A nanobody against a Pseudonocardia anti-sigma factor antagonist

The surface that this nanobody covered on the Pseudonocardia anti-sigma factor antagonist was mostly helical. Leucine, isoleucine and valine side chains lay among small polar residues, together with arginines and a loop bearing a phenylalanine and an aspartate.

Target sequence: MSTPPDLLRIESSIEGRSPCITLHGELDHRTAPVLEEHVRRALDTAHPHLVFDVRLLVFCDSAGLSVLIGAYRRATRHGGTVVLRGLHPSLQRVLRLTGVEALFTIHPTRESDEVLDALGGHGEPA

Starting nanobody: QVQLQESGGGLVQAGGSLRLSCAASGSNFSELFVGWYRQAPGKQREFVAISYRDFPYEAGSVKGRFTISRDNAKNTVYLQMNSLEPEDTAVYYCNVLSGSTFYWGQGTQVTVSA

Computed backbone of the complex, before any changes:
């Protein structure tokens, strides 16, 4: 076991044809190697378009950014893309300050907010 | 701790060229994200280019005119600026991301006259 479970939980799934990697916790020098292996396996498929769900990623440093850039380089070598979904403020700050935000397709957390709004505002069918 | 020193700024006529240098002290330079940013009077600081290992990336607004490069043996990143225009006038800052911390240089002035 190379990483304590409470530092970073990584879940891999398929959304349509695209591999999706969901990150919960902290992405740094201790956890980056585990994520790198997940990325390699995800992009060994015939479909080079990768989604990272980062809604629950609460910390990312330069080691984490290195893995994300590596994913971009690997995906685009085969004509694919990398989507970051649910961008946490700490990751957004790193992407903006390093200028590499343009490498990724960025989706905000609007889906979560829209669901909460829909649920919270409707108690009056009568 | 990383210490940064920018150099190479100055006054140049439109169409001219300058080469900025950013020398970084500290360990493991080859593993640092090193970038260039600029700030014109009254404007927000904006991204110009970044270098990480063998990965260079220049902002769309300067692509084709500016080129970032790196010399790990000298712990130095360069910004070659060609075809300079008056709107390129700004203070240019070197920046390093190490871990979760951004380190900024003190800046070097570039002035492009018409």
């Amino acid at each position: 076991m190379s990483t304590p479970p409470d530092l970073l939980r990584i879940e891999s799934s398929i959304e349509g044809r695209s591999p999706c990697i969901t990150l919960h916790g902290e992405l740094d020098h201790r956890t980056a190697p585990v994520l790198e292996e997940h990325v390699r396996r995800a992009l060994d498929t015939a479909h080079p378009h990768l989604v990272f769900d980062v809604r629950l990623l609460v910390f990312c440093d330069s080691a984490g950014l290195s893995v994300l850039i590596g994913a971009y380089r690997r995906a685009t070598r085969h004509g694919g893309t990398v989507v970051l979904r649910g961008l946490h403020p700490s990751l957004q700050r790193v992407l903006r300050l390093t200028g590499v935000e343009a490498l990724f397709t960025i989706h905000p957390t609007r889906e979560s907010d829209e669901v909460l709004d829909a649920l919270g505002g409707h108690g009056e069918p009568a | 701790q990383v210490q940064l020193q920018e150099s190479g700024g100055g006054l140049v006529q439109a169409g001219g060229s300058l080469r900025l240098s950013c020398a970084a002290s500290g360990s493991n330079f080859s593993e640092l994200f090193v970038g260039w940013y600029r700030q014109a009077p009254g404007k927000q600081r904006e991204f110009v280019a970044i270098s990480y290992r063998d990965f260079p990336y220049e902002a769309g607004s300067v692509k084709g005119r500016f080129t970032i490069s790196r010399d790990n043996a000298k712990n130095t990143v360069y910004l070659q600026m060609n075809s300079l225009e008056p709107e390129d006038t700004a203070v240019y800052y070197c920046n390093v991301l190490s871990g979760s911390t951004f380190y900024w240089g003190q800046g070097t002035q570039v002035t492009v006259s018409a």

All structures and effects on binding described here came from computational prediction, not laboratory measurement. Residues are numbered sequentially along each chain, without an antibody numbering scheme. Each candidate was made from the running best, initially the starting nanobody, and compared with it.

The first candidate combined F33D, Y57R and L97F. The binder's F33, in CDR1, had rested on target S62, L65 and I69, its Y57 in CDR2 on target A102 and L103, and its L97 in CDR3 on target S62 and T98. With these installed, it was predicted to be a far inferior binder. No reliable pose emerged. Placing charges against largely nonpolar patches was probably costly.

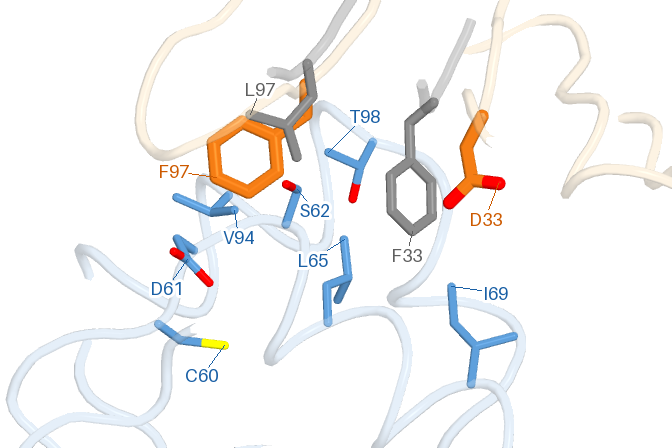
Binder L97F and F33D near target S62, L65, I69 and T98, with old side chains gray, new ones orange and target residues blue. In every panel, a dashed line is a polar contact in that particular model; only those that persist from model to model count as bonds in the text.

Y57R was next paired with G99S. The binder's G99, in CDR3, had hydrogen-bonded through its backbone to target S62. Predicted binding fell steeply, and the complex could not be modelled with confidence. Arginine may have suited target A102 and L103 poorly, or serine may have crowded the close backbone approach.

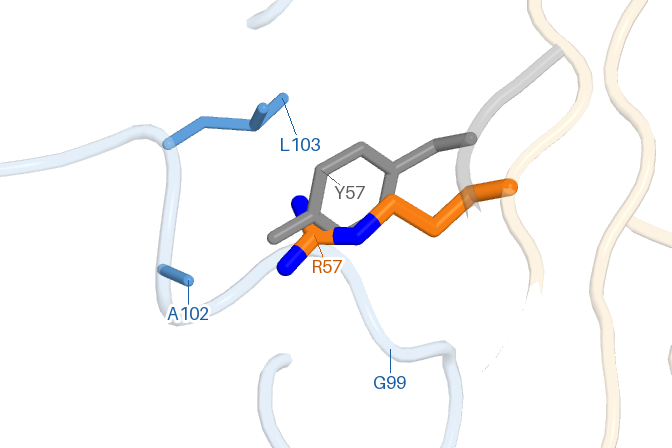
Binder Y57R beside target G99, A102 and L103.

Another candidate carried F33I, Y57F and N95L, altering both aromatic contacts and a CDR3 asparagine that only grazed target L97. It was expected to bind far less avidly than the running best. Its placement was uncertain. Isoleucine, though nonpolar, may not have replaced the broad ring at binder position 33.

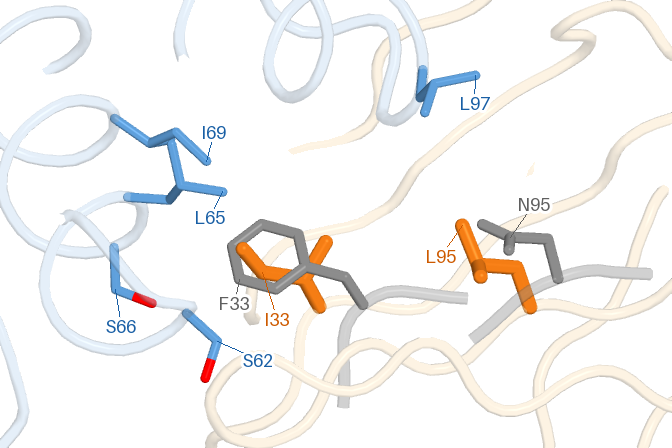
Binder F33I and N95L with target S62, L65, I69 and L97.

G99Y and S100Y replaced the glycine bonded to target S62 and the serine lying against target F59. The pair gave a much poorer predicted binder, with no dependable pose. Two large rings may have overfilled the space where CDR3 met the target's loop.

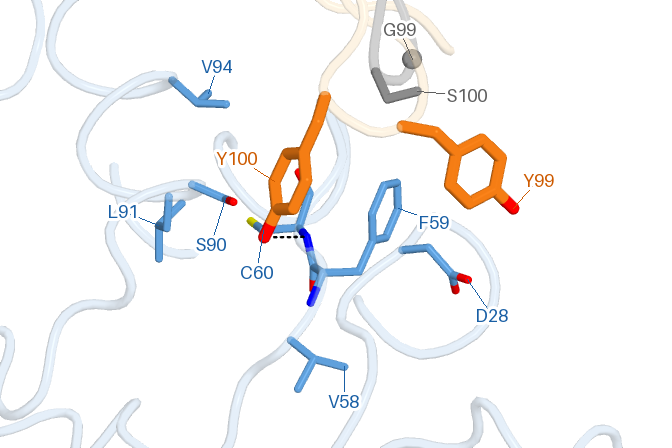
Binder S100Y and G99Y near target F59, C60 and V94.

I50N, Y57F and S100T came together. The binder's I50, in CDR2, had touched target T98, while its Y57 lay on A102 and L103 and its S100 on F59. Predicted binding rose, and this became the running best. N50 hydrogen-bonded to the backbone of target T98, F57 shifted onto target I69, G99 and V100, and T100 reached D61 as well as F59. These gains apparently outweighed losing the binder's Y52 hydrogen bond to target S66 and its L97 contact with T98, though no single replacement could be credited.

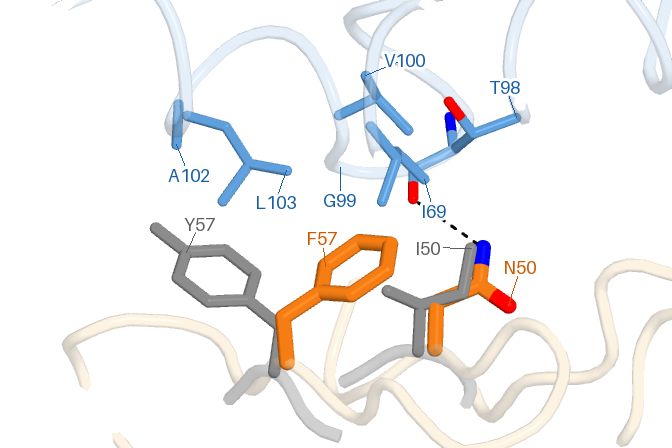
Binder Y57F and I50N among target I69, T98, G99 and V100.

G99L and F102V changed the glycine at target S62 and a CDR3 ring that covered target L97 and T98. The candidate was expected to bind much less tightly than the running best, and found no convincing pose. Leucine plausibly obstructed the backbone bonding, while valine offered less surface for packing.

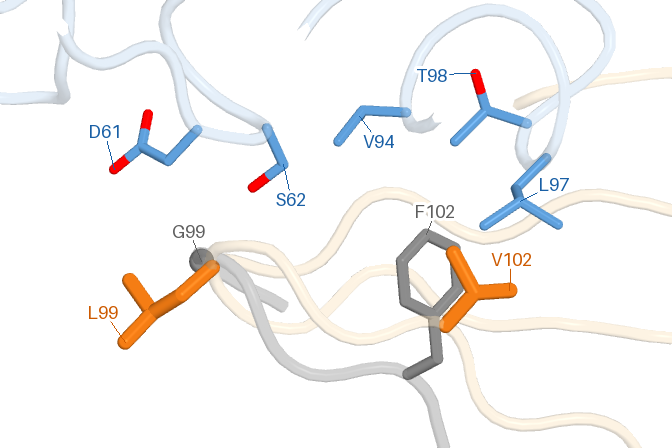
Binder F102V and G99L beside target D61, S62, L97 and T98.

F55Y, L97G and F102W followed. The binder's F55, in CDR2, had lain across target I69, Y72 and R73, its L97 against S62, and its F102 against target L97 and T98. With these replacements, the model predicted a far weaker binder and could not place it securely. Glycine may have left a cavity and loosened CDR3, and either enlarged ring may have fitted badly.

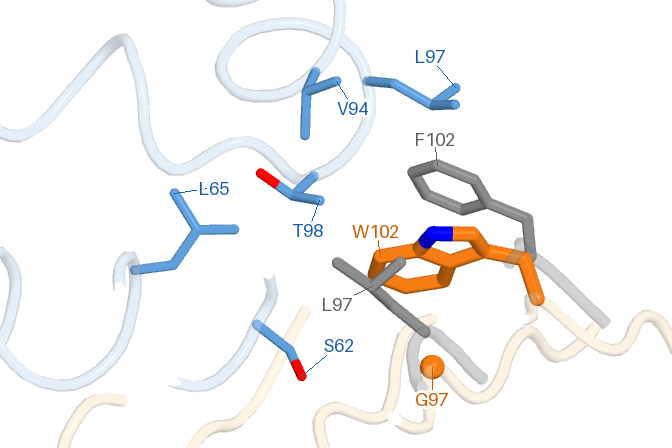
Binder F102W and L97G, laid onto the earlier design's pose, near target S62, L97 and T98.

V34M altered a CDR1 residue with no lasting target contact, and T100I the threonine on target F59 and D61. Predicted binding stayed about level, so neither was kept. M34 made no stable contact either, and I100 touched the same residues as threonine, suggesting that extra hydrophobicity bought little there.

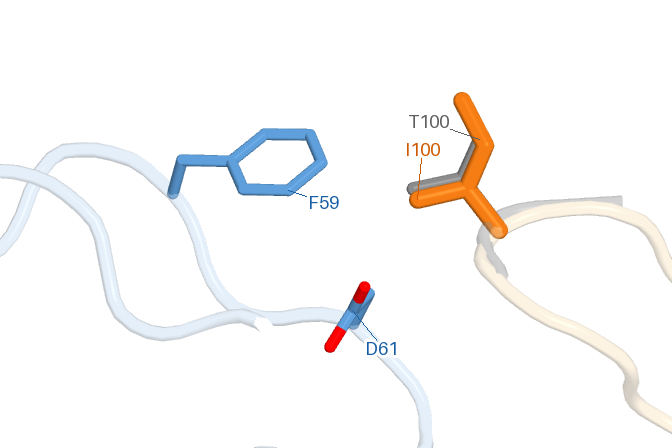
Binder T100I beside target F59 and D61.

L97F returned alongside T100D. The binder's leucine had touched only target S62, and its threonine F59 and D61. This candidate was expected to bind more avidly than the running best, and took its place. F97 spread across target D61, S62, L65, V94 and T98, while D100 kept only F59. The larger ring probably filled space that leucine had left open, although the two effects were not separated. Evidently L97F could be accommodated, despite the first candidate's result.

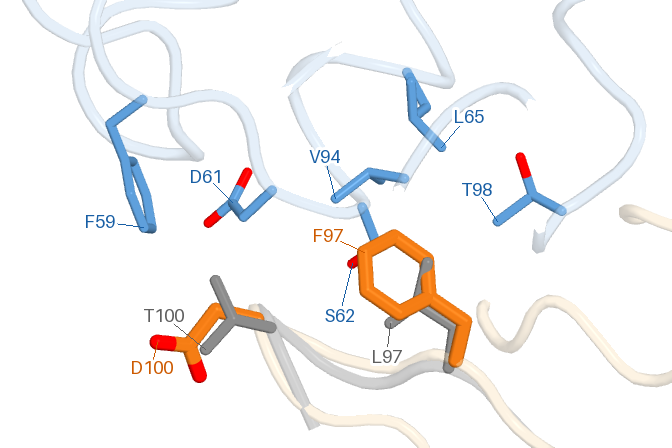
Binder L97F and T100D with target F59, S62, L65, V94 and T98.

N50Q lengthened the side chain bonded to the backbone of target T98, and F55A removed the ring lying on target I69, Y72, R73 and L103. Together they made a much worse predicted binder, without a trustworthy pose. Alanine could hardly have covered that patch, and glutamine may have overreached the hydrogen bond.

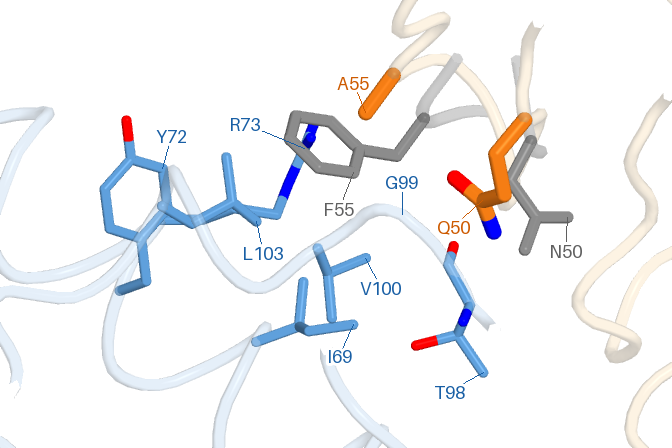
Binder F55A and N50Q near target I69, Y72, R73, T98 and L103.

Y52T, F57L and F102Y altered three binder rings, which had touched, respectively, target S66, target G99 and V100, and target V94, L97 and T98. Predicted binding dropped sharply. T52 only brushed target V100, L57 lay on V100 and L103, and Y102 retained just target L97. Binder N50 gained packing on T98, but the reduced coverage at positions 52 and 102 probably mattered more.

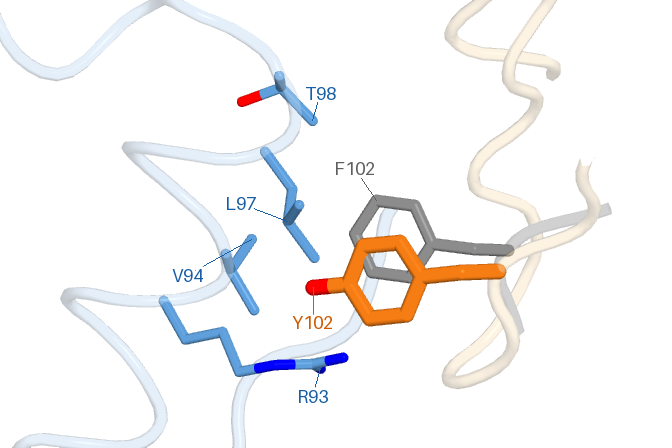
Binder F102Y beside target R93, V94, L97 and T98.

N50H and G99L replaced the binder residues hydrogen-bonded to target T98 and S62. The candidate was expected to bind far more weakly than the running best, and its pose was unresolved. Every side chain tried at binder position 99 had accompanied such a collapse, suggesting a need for glycine, though none was tried alone.

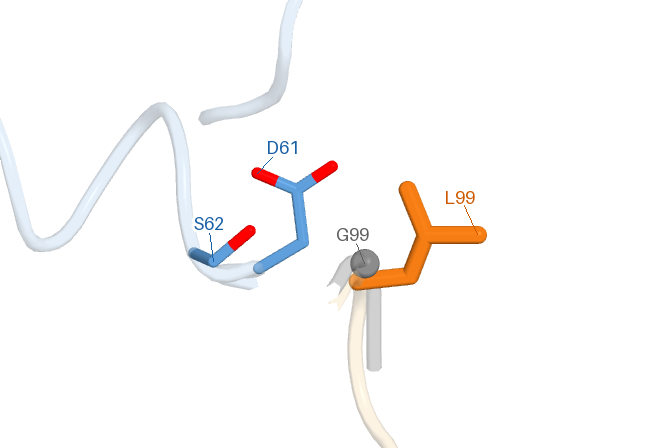
Binder G99L beside target D61 and S62.

N50I restored the original isoleucine in place of the asparagine bonded to target T98, and S98Y enlarged a CDR3 serine that skimmed target S62. With both installed, the nanobody was predicted to be a superior binder and became the running best. I50 rested on T98, while Y98 still scarcely met S62. Elsewhere, the binder's framework Y37 gained a hydrogen bond to the T98 backbone, its Y52 regained the bond to S66, and its F57 moved from target G99 and V100 toward L103. The benefit may have come from this resettling, since Y98's own contacts explained little.

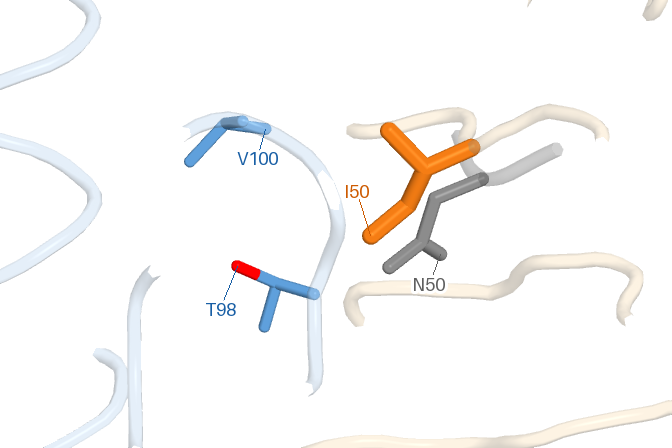
Binder N50I beside target T98 and V100.

F97L and F102L shrank the binder ring spanning target D61, S62, L65, V94 and T98 and the one on target L97 and T98. Predicted binding declined steeply, leaving no credible pose. Leucine had been workable at binder position 97 earlier, so suspicion fell on position 102 or the combined loss.

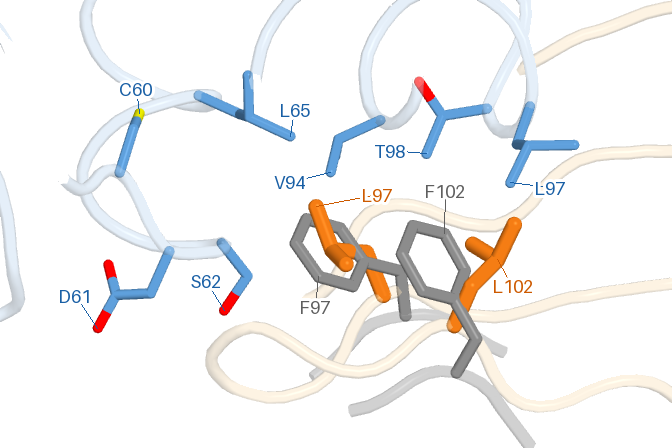
Binder F97L and F102L with target S62, L65, V94, L97 and T98.

I50S and F55Y introduced hydroxyls where the binder had touched target T98 and the patch of I69, Y72, R73 and L103. This candidate was expected to bind less avidly than the running best. S50 bonded to the T98 backbone, but binder Y37 lost its bond there, and Y55 merely grazed R73. Binder F33, F57 and F102 picked up contacts, apparently too little to offset the lost packing at position 55.

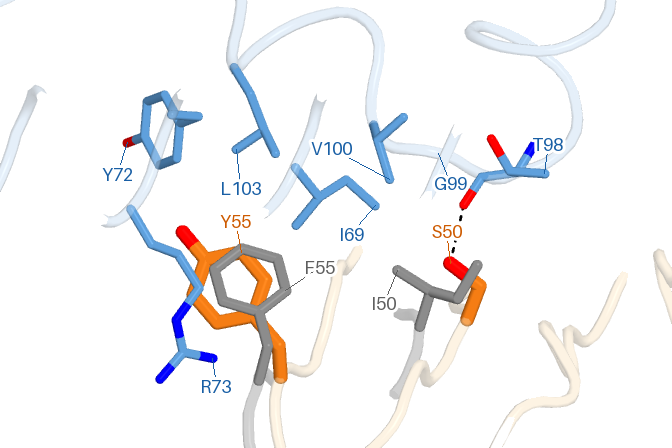
Binder F55Y and I50S near target I69, Y72, R73, T98 and L103.

R53E reversed a CDR2 charge that lightly touched target S66, and F57Y returned a hydroxyl to the ring on target A102 and L103. The result was a roughly equivalent predicted binder, and was not carried forward. E53 made no persistent contact, Y57 lay on target V100 and L103, and binder Y52 lost its bond to S66. Either ring seemed acceptable at position 57.

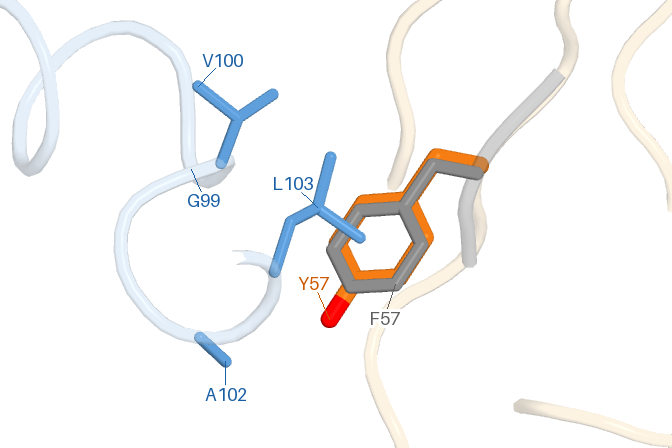
Binder F57Y beside target V100, A102 and L103.

F55I and F102L exchanged the binder rings on target I69, Y72, R73 and L103 and on target L97 and T98 for branched side chains. Predicted binding fell a long way, and no pose was well supported. Hydrophobicity alone was probably insufficient without phenylalanine's flat shape.

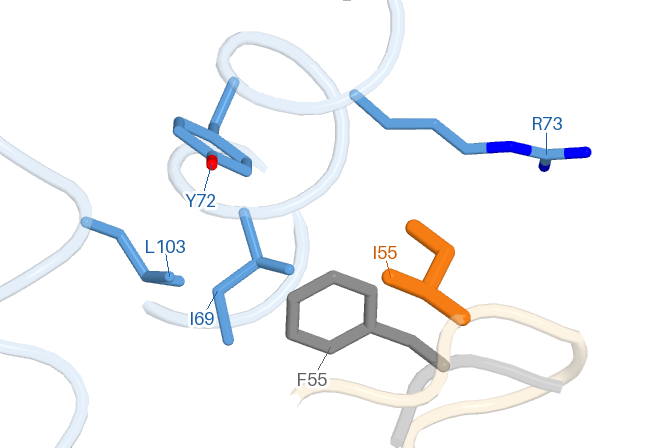
Binder F55I beside target I69, Y72, R73 and L103.

The best design overall was the candidate made with N50I and S98Y. It differed from the start by Y57F, L97F, S98Y and S100D, had a confidently modelled interface, and was predicted to bind far better.

Final nanobody: QVQLQESGGGLVQAGGSLRLSCAASGSNFSELFVGWYRQAPGKQREFVAISYRDFPFEAGSVKGRFTISRDNAKNTVYLQMNSLEPEDTAVYYCNVFYGDTFYWGQGTQVTVSA

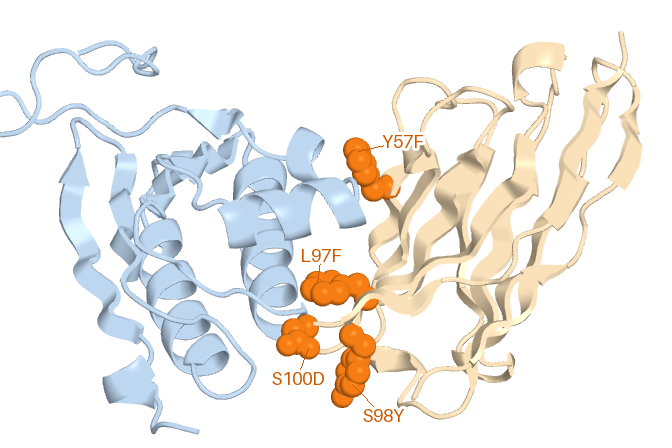
The final complex, with the target pale blue, the binder pale orange and side chains that differ from the start as orange spheres.

The predictions favored a binder that laid aromatic rings over this target's helices: phenylalanine at 33 on target S62 and L65, at 55 on I69, Y72, R73 and L103, at 97 between L65, V94 and T98, and at 102 on target L97 and T98. Binder position 57 took phenylalanine or tyrosine near target L103, and position 50 isoleucine or asparagine at T98, beside the framework contact from F47. Polar anchors came from binder G99 to target S62, Y37 to the backbone of target L97 and T98, Y52 to S66, and a salt bridge from D54 to R73. Binder position 100 was more forgiving, accepting serine, threonine, isoleucine or aspartate. With the caution that replacements always came in groups, the predictions argued against charges at binder positions 33 and 57, any side chain at 99, and departures from phenylalanine at 33, 55 or 102, even to tyrosine at the latter two.